The binder covers a loop-rich surface of a C40 family peptidase from Nocardia vinacea, where tyrosines and a methionine lie among polar and charged residues, with short stretches of helix and strand completing the site. It is a 65-residue minibinder that meets this surface with two helices.

Target sequence: MFRAGIAYLSGVLGIKPPASPPVPAVVPERTHGAVAVDAARGKVGTGYSMGATGPDAFDCSGLVQWSYKQAGVKVPRTSYEQLSAGTPVARDELEPGDVVAFYGGDHSALYAGDDKVIHASTYGTGVIMSPMSSMPYAGARRY

Starting binder sequence: MTEAELDRYIKELGDQQVAEVEAVRRSGASPGEVLFRAAEIDRRLKRKANHAKERHRREEAEAAQ

Folding the sequences together gives this model.
Amino acid sequence: MFRAGIAYLSGVLGIKPPASPPVPAVVPERTHGAVAVDAARGKVGTGYSMGATGPDAFDCSGLVQWSYKQAGVKVPRTSYEQLSAGTPVARDELEPGDVVAFYGGDHSALYAGDDKVIHASTYGTGVIMSPMSSMPYAGARRY
Amino acid sequence: MTEAELDRYIKELGDQQVAEVEAVRRSGASPGEVLFRAAEIDRRLKRKANHAKERHRREEAEAAQ
């Protein structure tokens, strides 16, 4: 057991053994939200179809649900349910992957940073990135 | 309503959505007007789909009692 290495460096500002166990030099910091929004970003350009949950077509809440499935997280099927579950998030505290609702809950999207969302917009447009200011904000949830 | 009936209804709403948006295009609407009208059509038909899904979920819960 190489247990005394830090103590061997005496004279430094009192680094204490039995602190935490060793931490890997690099720890990936991928939240479920980061995984989800990266999955959704890979679907930009995919078509819209009502009722669809991927991978070849989506509706708005189907894209959100599919994206979180890639992170191993279950998310409700409808945009209304998506706005009612998870943990509430203030608009100024949004992080990539947070689920953002618009139009009083009729539409849901994934926050992509920089005041933009990824969403399955509608028939004919499909999965795109849009400014959050392009739609009336209705709340946000973190899963 | 059975799960199969719900699936058929959702497909019918999707077909209606396509038909309504394409009718807006055929009317000669500008691309911006098509986008605006398509978003309105989408929200209306999604509300119908969500209500049908909610009814089905309630019926399944009641049948399990």

All structures and outcomes here are computed, not measured, with each effect judged at the predicted interface. Each mutant is made from the parent, meaning the best design so far, and compared with it. Substitutions are always in the binder, and are carried forward only when a mutant becomes the parent.

What happens when K46→G and N50→L are made together in helix 2?

Prediction: The pair is computed to be highly unfavorable. In the parent, K46 lies against target C60 and hydrogen-bonds to target H107 and the backbone of D106, while N50 rests on target T78 and Y80. Glycine removes the lysine side chain, and leucine replaces a polar amide with hydrocarbon. The mutant cannot be placed reliably on the target, and the two effects cannot be separated.

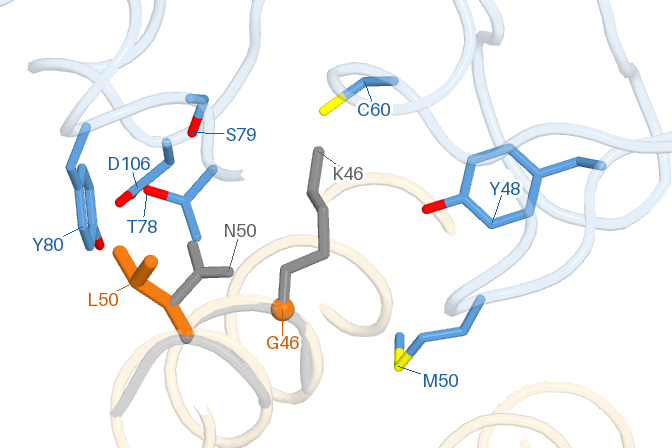
K46→G and N50→L are overlaid on the parent's pose near target C60, T78, Y80 and D106, with old side chains gray, new ones orange and target residues blue. The close-ups each come from a single predicted structure, whose polar contacts are dashed; the description keeps to bonds found in a majority of the models.

How does the binder respond to L35→E with R47→N?

Prediction: This mutant is expected to be a weaker binder. On helix 2, R47 trades a salt bridge with target D106 for an asparagine hydrogen bond to target Y80. Binder L35 only grazes target T125, and glutamate finds no lasting partner there. Losing the charge pair is a plausible cost, though either substitution could be responsible.

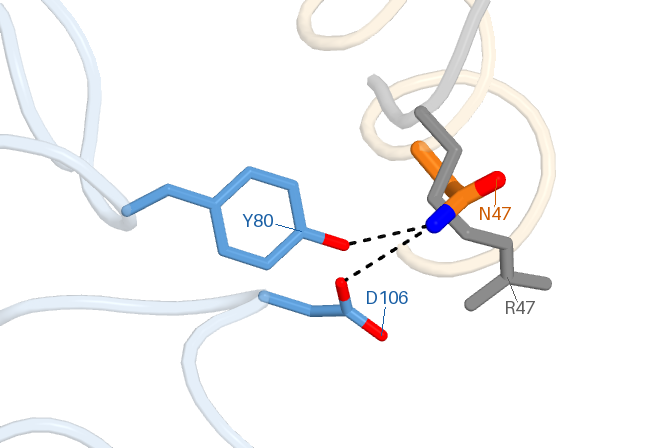
R47→N is shown with target Y80 and D106.

What do two aromatic substitutions in helix 2, A38→F and K46→Y, do?

Prediction: They are predicted to diminish binding sharply. The parent's small A38 just reaches target T122, and its K46 bonds to target D106 and H107. Rings may be hard to accommodate at either position, but the mutant's placement is too uncertain to show its contacts.

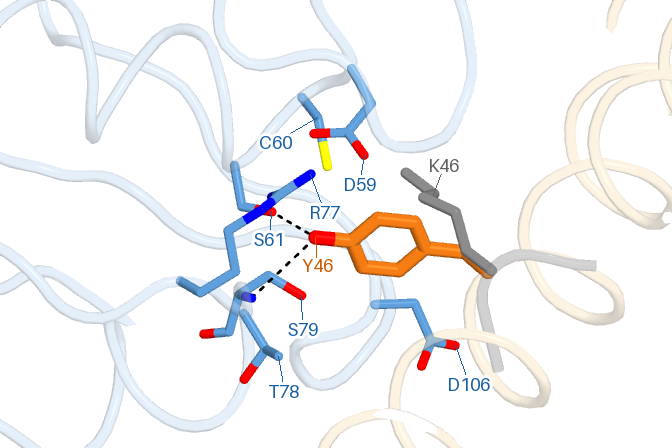
K46→Y appears among target D59, C60, R77 and D106.

What if the charge at position 46 is reversed by K46→E alone?

Prediction: A much weaker binder is expected. Lysine donates hydrogen bonds to target H107 and the D106 backbone, which a charged glutamate cannot do, and nearby target aspartates may repel it. No dependable bound arrangement emerges. Changing this one position is enough for a large predicted loss.

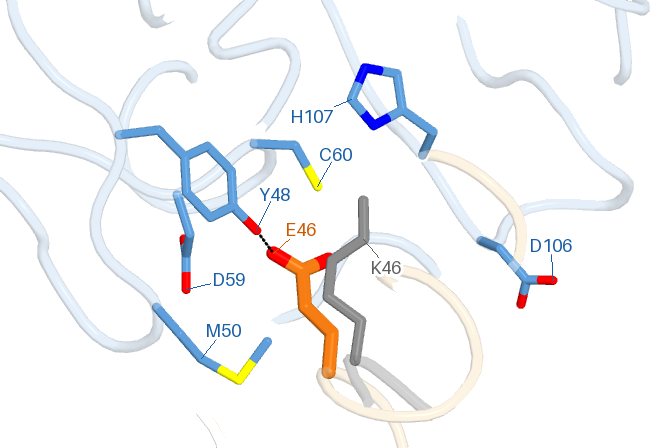
K46→E is drawn beside target D59, C60, D106 and H107.

How does K46→F fare at the same position?

Prediction: It is computed to be strongly unfavorable. Phenylalanine nestles against target Y48, M50, D59 and C60 but makes none of lysine's hydrogen bonds. Elsewhere, binder Q17 shifts from target Y123 to Y48, M50 and T122, and the hydrogen bonds from binder E22 to target Y123 and binder D42 to target Y48 disappear. Nonpolar contact apparently cannot replace this polar network.

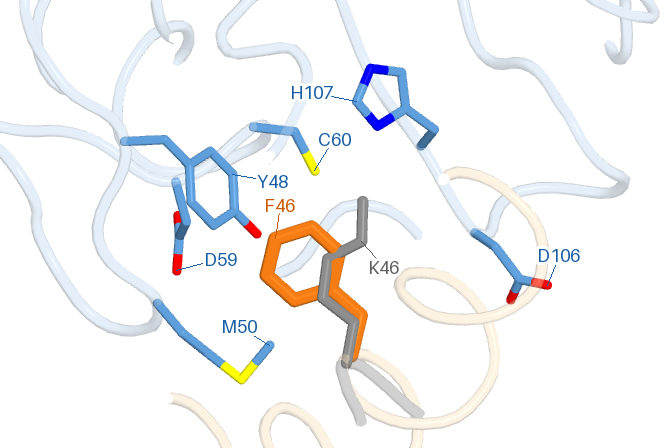
K46→F is shown with target Y48, M50, D59 and C60.

What follows from combining D42→N and L45→Y in helix 2?

Prediction: Binding is predicted to diminish greatly. In the parent, D42 hydrogen-bonds to target Y48 and touches T122, while binder L45 leans on target M50. Asparagine removes a charge and tyrosine adds bulk. Either could upset the fit, but the mutant has no trustworthy pose to tell which.

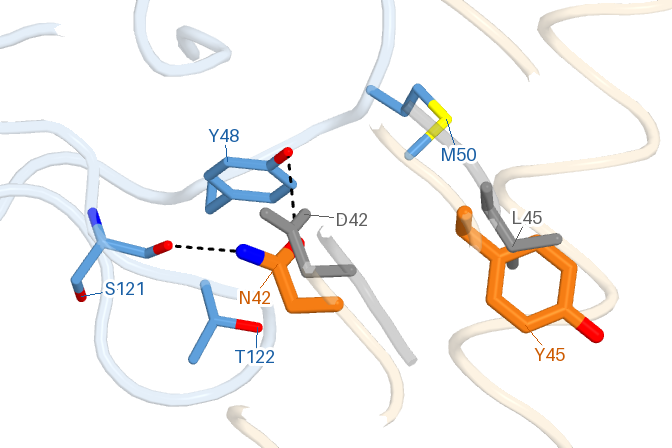
D42→N and L45→Y appear with target Y48, M50 and T122.

What is the effect of G14→K in helix 1?

Prediction: This substitution is computed to be very unfavorable. Glycine scarcely meets target M50, whereas lysine lies against it, as does binder L13 in the mutant. However, binder E22 loses its hydrogen bond to target Y123. A long side chain here may nudge helix 1 out of position despite the added contact.

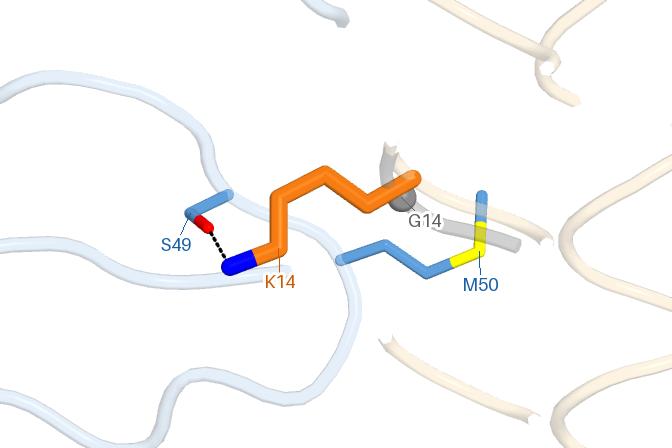
G14→K is drawn next to target S49 and M50.

What about the neighboring substitutions L45→F and K46→L in helix 2?

Prediction: The mutant is expected to be a far weaker binder. Phenylalanine enlarges the side chain that rests on target M50, and leucine lacks the amino group with which lysine bonds to target D106 and H107. How the mutant would sit on the target is unclear. The result agrees with the other replacements of K46, though L45→F may contribute.

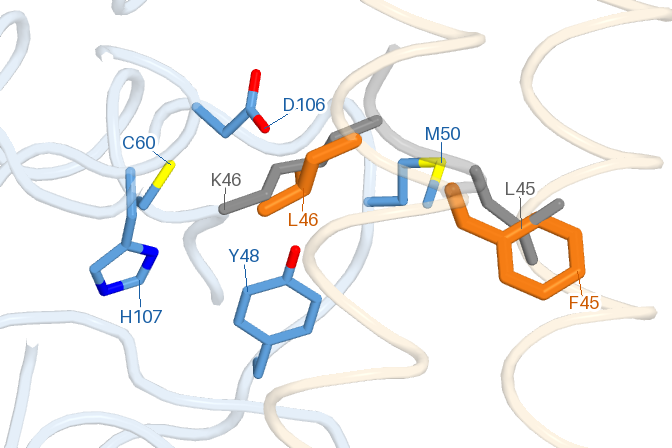
K46→L and L45→F are shown with target M50, C60, D106 and H107.

How do R25→L in helix 1 and L35→S in helix 2 compare with the parent?

Prediction: Together they are expected to give a weaker binder. In the parent, R25 brushes target Y123 and G124, and L35 skims target T125. Neither replacement keeps a consistent contact. Such faint interactions do not explain the loss well.

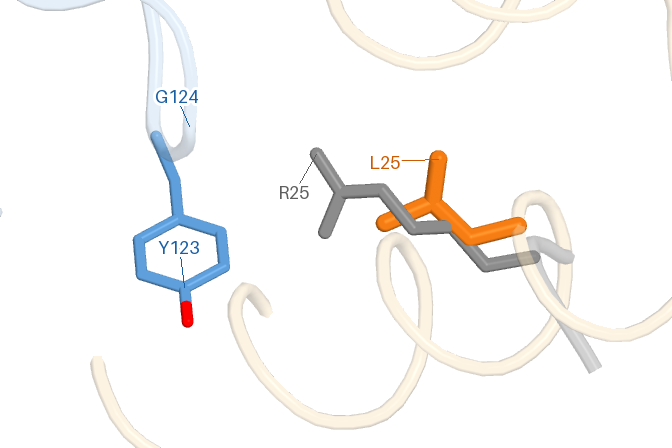
R25→L is shown near target Y123 and G124.

What comes of pairing A39→Q with R57→E along helix 2?

Prediction: The pair is predicted to boost binding, and this mutant becomes the parent. Glutamine reaches target T122, where alanine has no stable contact. Position 57 gives up a salt bridge with target E81 and puts a like charge beside it, normally a penalty. Meanwhile, binder D42 settles against target Y48, and binder N50 and E54 gain hydrogen bonds to target S79 and T78, respectively. These gains may outweigh the repulsion, but neither substitution can be credited alone.

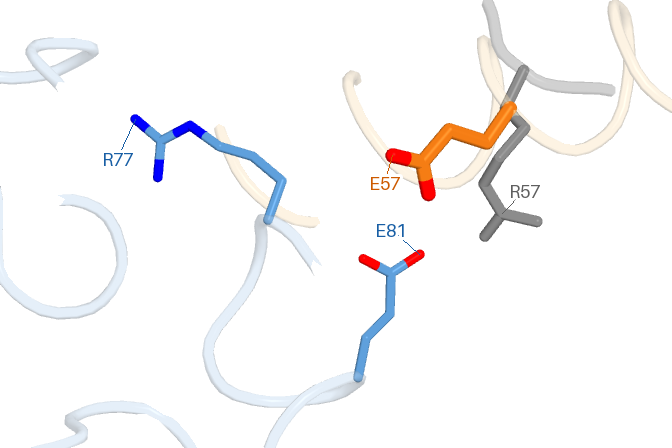
R57→E is drawn with target R77 and E81.

What does the charge-preserving substitution R43→K do?

Prediction: It is expected to make a far weaker binder. Both side chains extend from helix 2 onto target Y103, yet the mutant loses the contact between binder I10 and target M50 and the hydrogen bond between binder N50 and target S79. Arginine's broad, flat tip may seat the helix in a way that charge alone cannot.

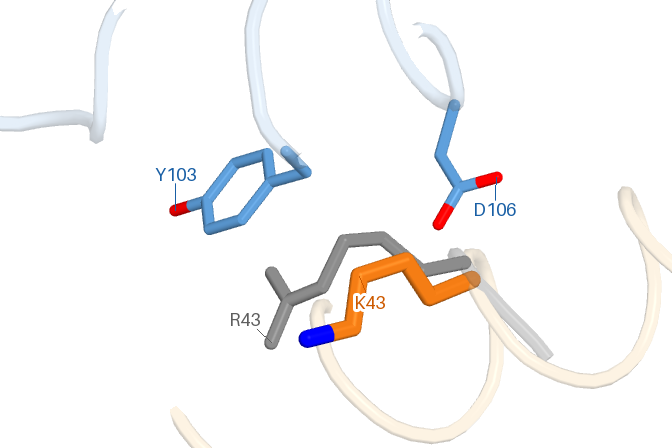
R43→K appears beside target Y103 and D106.

What results from Q17→E in helix 1 together with D42→R in helix 2?

Prediction: The combination is computed to be highly unfavorable. Binder position 17 moves from target Y123 to Y48. Arginine at 42 gives up aspartate's hydrogen bond to target Y48 and bonds instead to target H107 and the S121 backbone. Binder K46 gains a salt bridge with target D59, but loses its bond to the target D106 backbone and approaches the like charge of target R77. Binder A38 meets target T122, while binder I10 and L45 both leave target M50. The long arginine may displace K46 and disturb the fit, although its effect is not isolated.

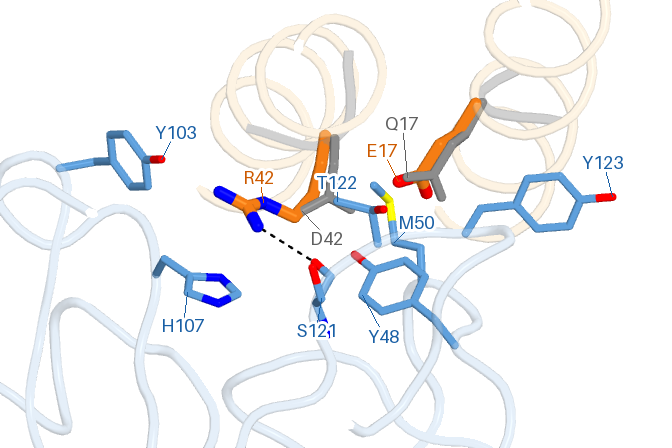
D42→R and Q17→E are shown among target Y48, H107, S121, T122 and Y123.

How does a neutral side chain at position 43, R43→Q, perform?

Prediction: It is predicted to diminish binding steeply. Glutamine still lies on target Y103, and binder D42 loses its close packing against target Y48, a modest change for so large an effect. Since neither lysine nor glutamine can stand in, this position may need arginine's combination of reach, flat shape and positive charge beside the tyrosine ring.

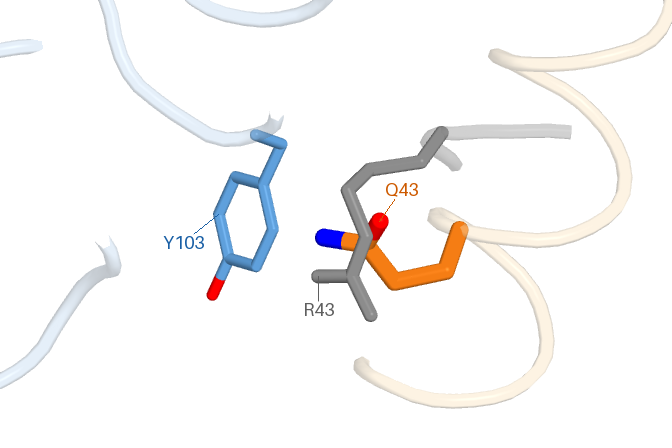
R43→Q is drawn with target Y103.

What happens with E57→N, toward the end of helix 2?

Prediction: The substitution is computed to be about neutral, and the parent keeps E57. Asparagine removes the like charge next to target E81 and hardly reaches that residue. Binder E54 also moves away from target E81 but loses its hydrogen bond to target T78. Less repulsion and a lost bond may roughly cancel.

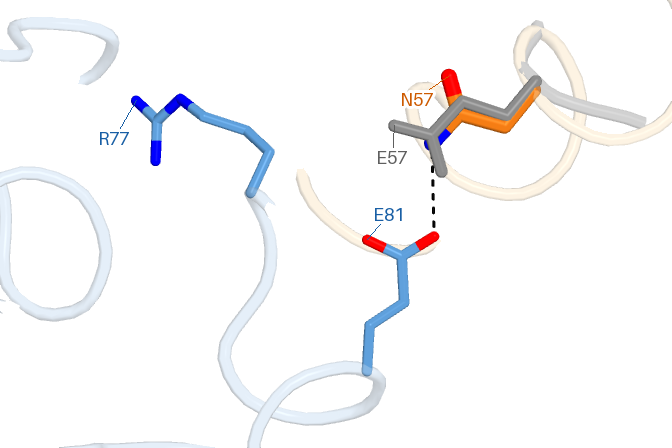
E57→N appears near target R77 and E81.

What is the effect of L35→Y and E54→M, far apart on helix 2?

Prediction: A stronger binder is expected, and both substitutions pass into the new parent. Tyrosine lies firmly against target T122 and T125, which leucine only grazes. Methionine keeps glutamate's contact with target Y80 and E81, shedding both the like charge beside E81 and the hydrogen bond to target T78. Binder A38 closes onto target T122 as binder D42 draws off it. Fuller packing and reduced repulsion could each help, and their shares are unknown.

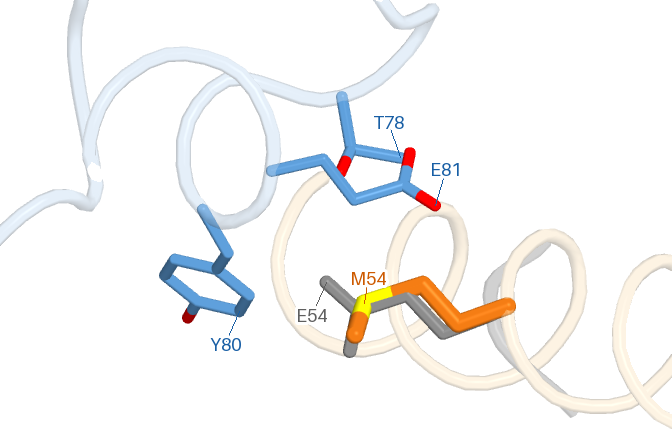
E54→M is shown with target T78, Y80 and E81.

How does Q17→S in helix 1 combine with N50→M in helix 2?

Prediction: Binding is predicted to stay much the same, so neither is kept. The short serine leaves target Y123 and just brushes M50. Methionine retains asparagine's contacts with target T78 and Y80 and extends to S79 and D106. Binder K46 takes over from L45 in touching target M50. A loss at one position may offset a gain at the other, or both may matter little.

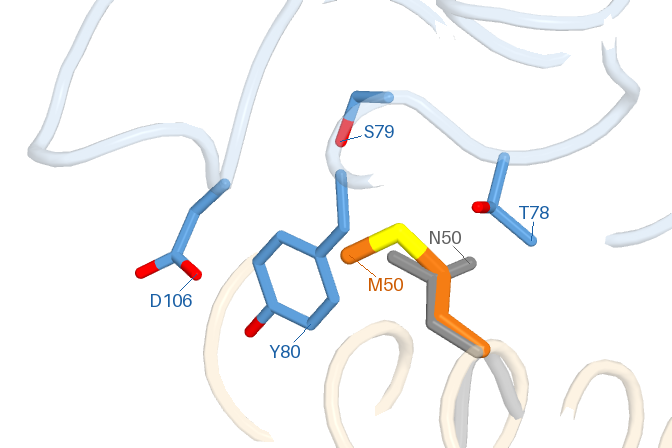
N50→M is drawn among target T78, S79, Y80 and D106.

What does K53→F in helix 2 do?

Prediction: It is computed to be favorable, and this mutant becomes the parent. Phenylalanine rests on the same target residues as lysine, R77 and T78, and binder L13 gains contact with target M50. An aromatic ring is probably a better neighbor for the target's arginine than another positive charge, since ring faces attract cations.

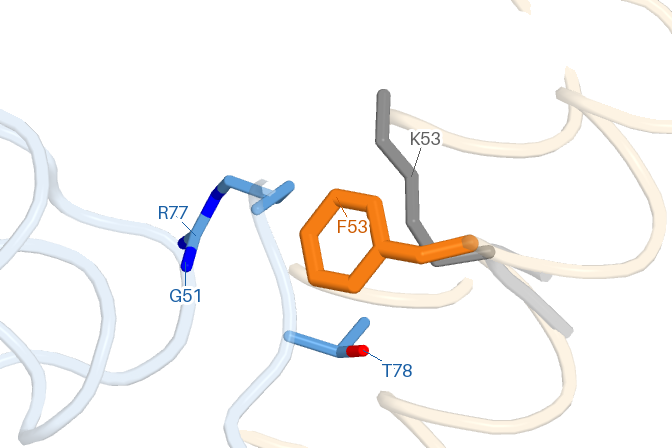
K53→F appears with target G51, R77 and T78.

What if the charge at position 22 in helix 1 is removed by E22→Q?

Prediction: The mutant is expected to bind about as well as the parent, which keeps E22. Glutamate lies against target Y123 and hydrogen-bonds to it, whereas glutamine makes only a glancing contact. The bond therefore seems dispensable, and its loss alone is unlikely to explain the results for K46→F and G14→K.

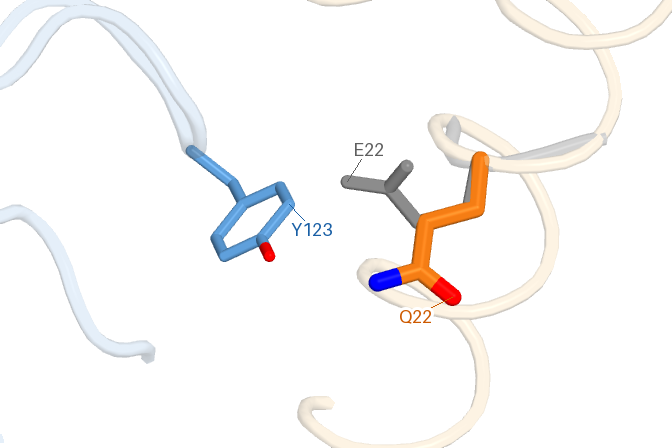
E22→Q is shown beside target Y123.

The best design overall is the K53→F mutant, which also carries L35→Y, A39→Q, E54→M and R57→E. It is expected to be a much stronger binder than the starting design, and its interface is predicted with confidence.

Final binder sequence: MTEAELDRYIKELGDQQVAEVEAVRRSGASPGEVYFRAQEIDRRLKRKANHAFMRHEREEAEAAQ

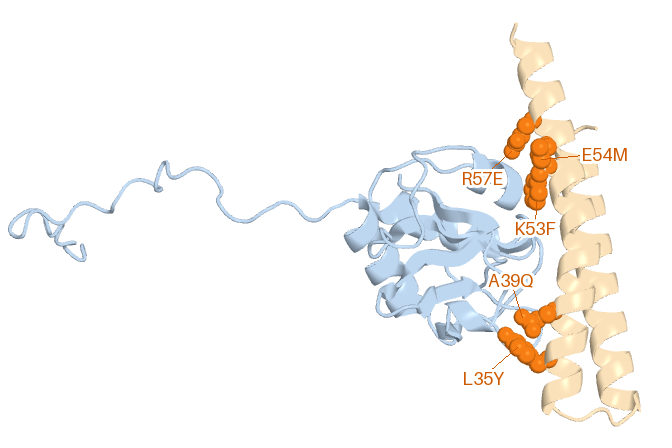
The whole final complex is shown with the target pale blue, the binder pale orange and the side chains that differ from the start as orange spheres.

What does this target want from a binder?

The predictions favor a polar center on helix 2. The clearest needs are lysine at 46, donating hydrogen bonds to target H107 and the D106 backbone, and arginine at 43, against target Y103. Paired substitutions suggest, less firmly, keeping binder D42 bonded to target Y48, binder L45 on target M50 and binder R47 bridged to target D106.

Around that center, they favor sizable uncharged side chains. Phenylalanine at 53, against target R77 and T78, is the one gain traced to a single substitution. Tyrosine at 35 and glutamine at 39 near target T122, and methionine at 54 on target Y80 and E81, each belong to a favorable pair. Helix 1 adds I10 and L13 on target M50, and Q17, V18 and V21 on target Y123. Binder positions 22 and 57 tolerate a neutral amide.

The predictions argue against acidic or hydrophobic residues at 46, even a conservative replacement at 43, and a long side chain such as lysine in place of G14. Added contacts appear to be worth little when they unsettle the polar center or shift the helices on the target.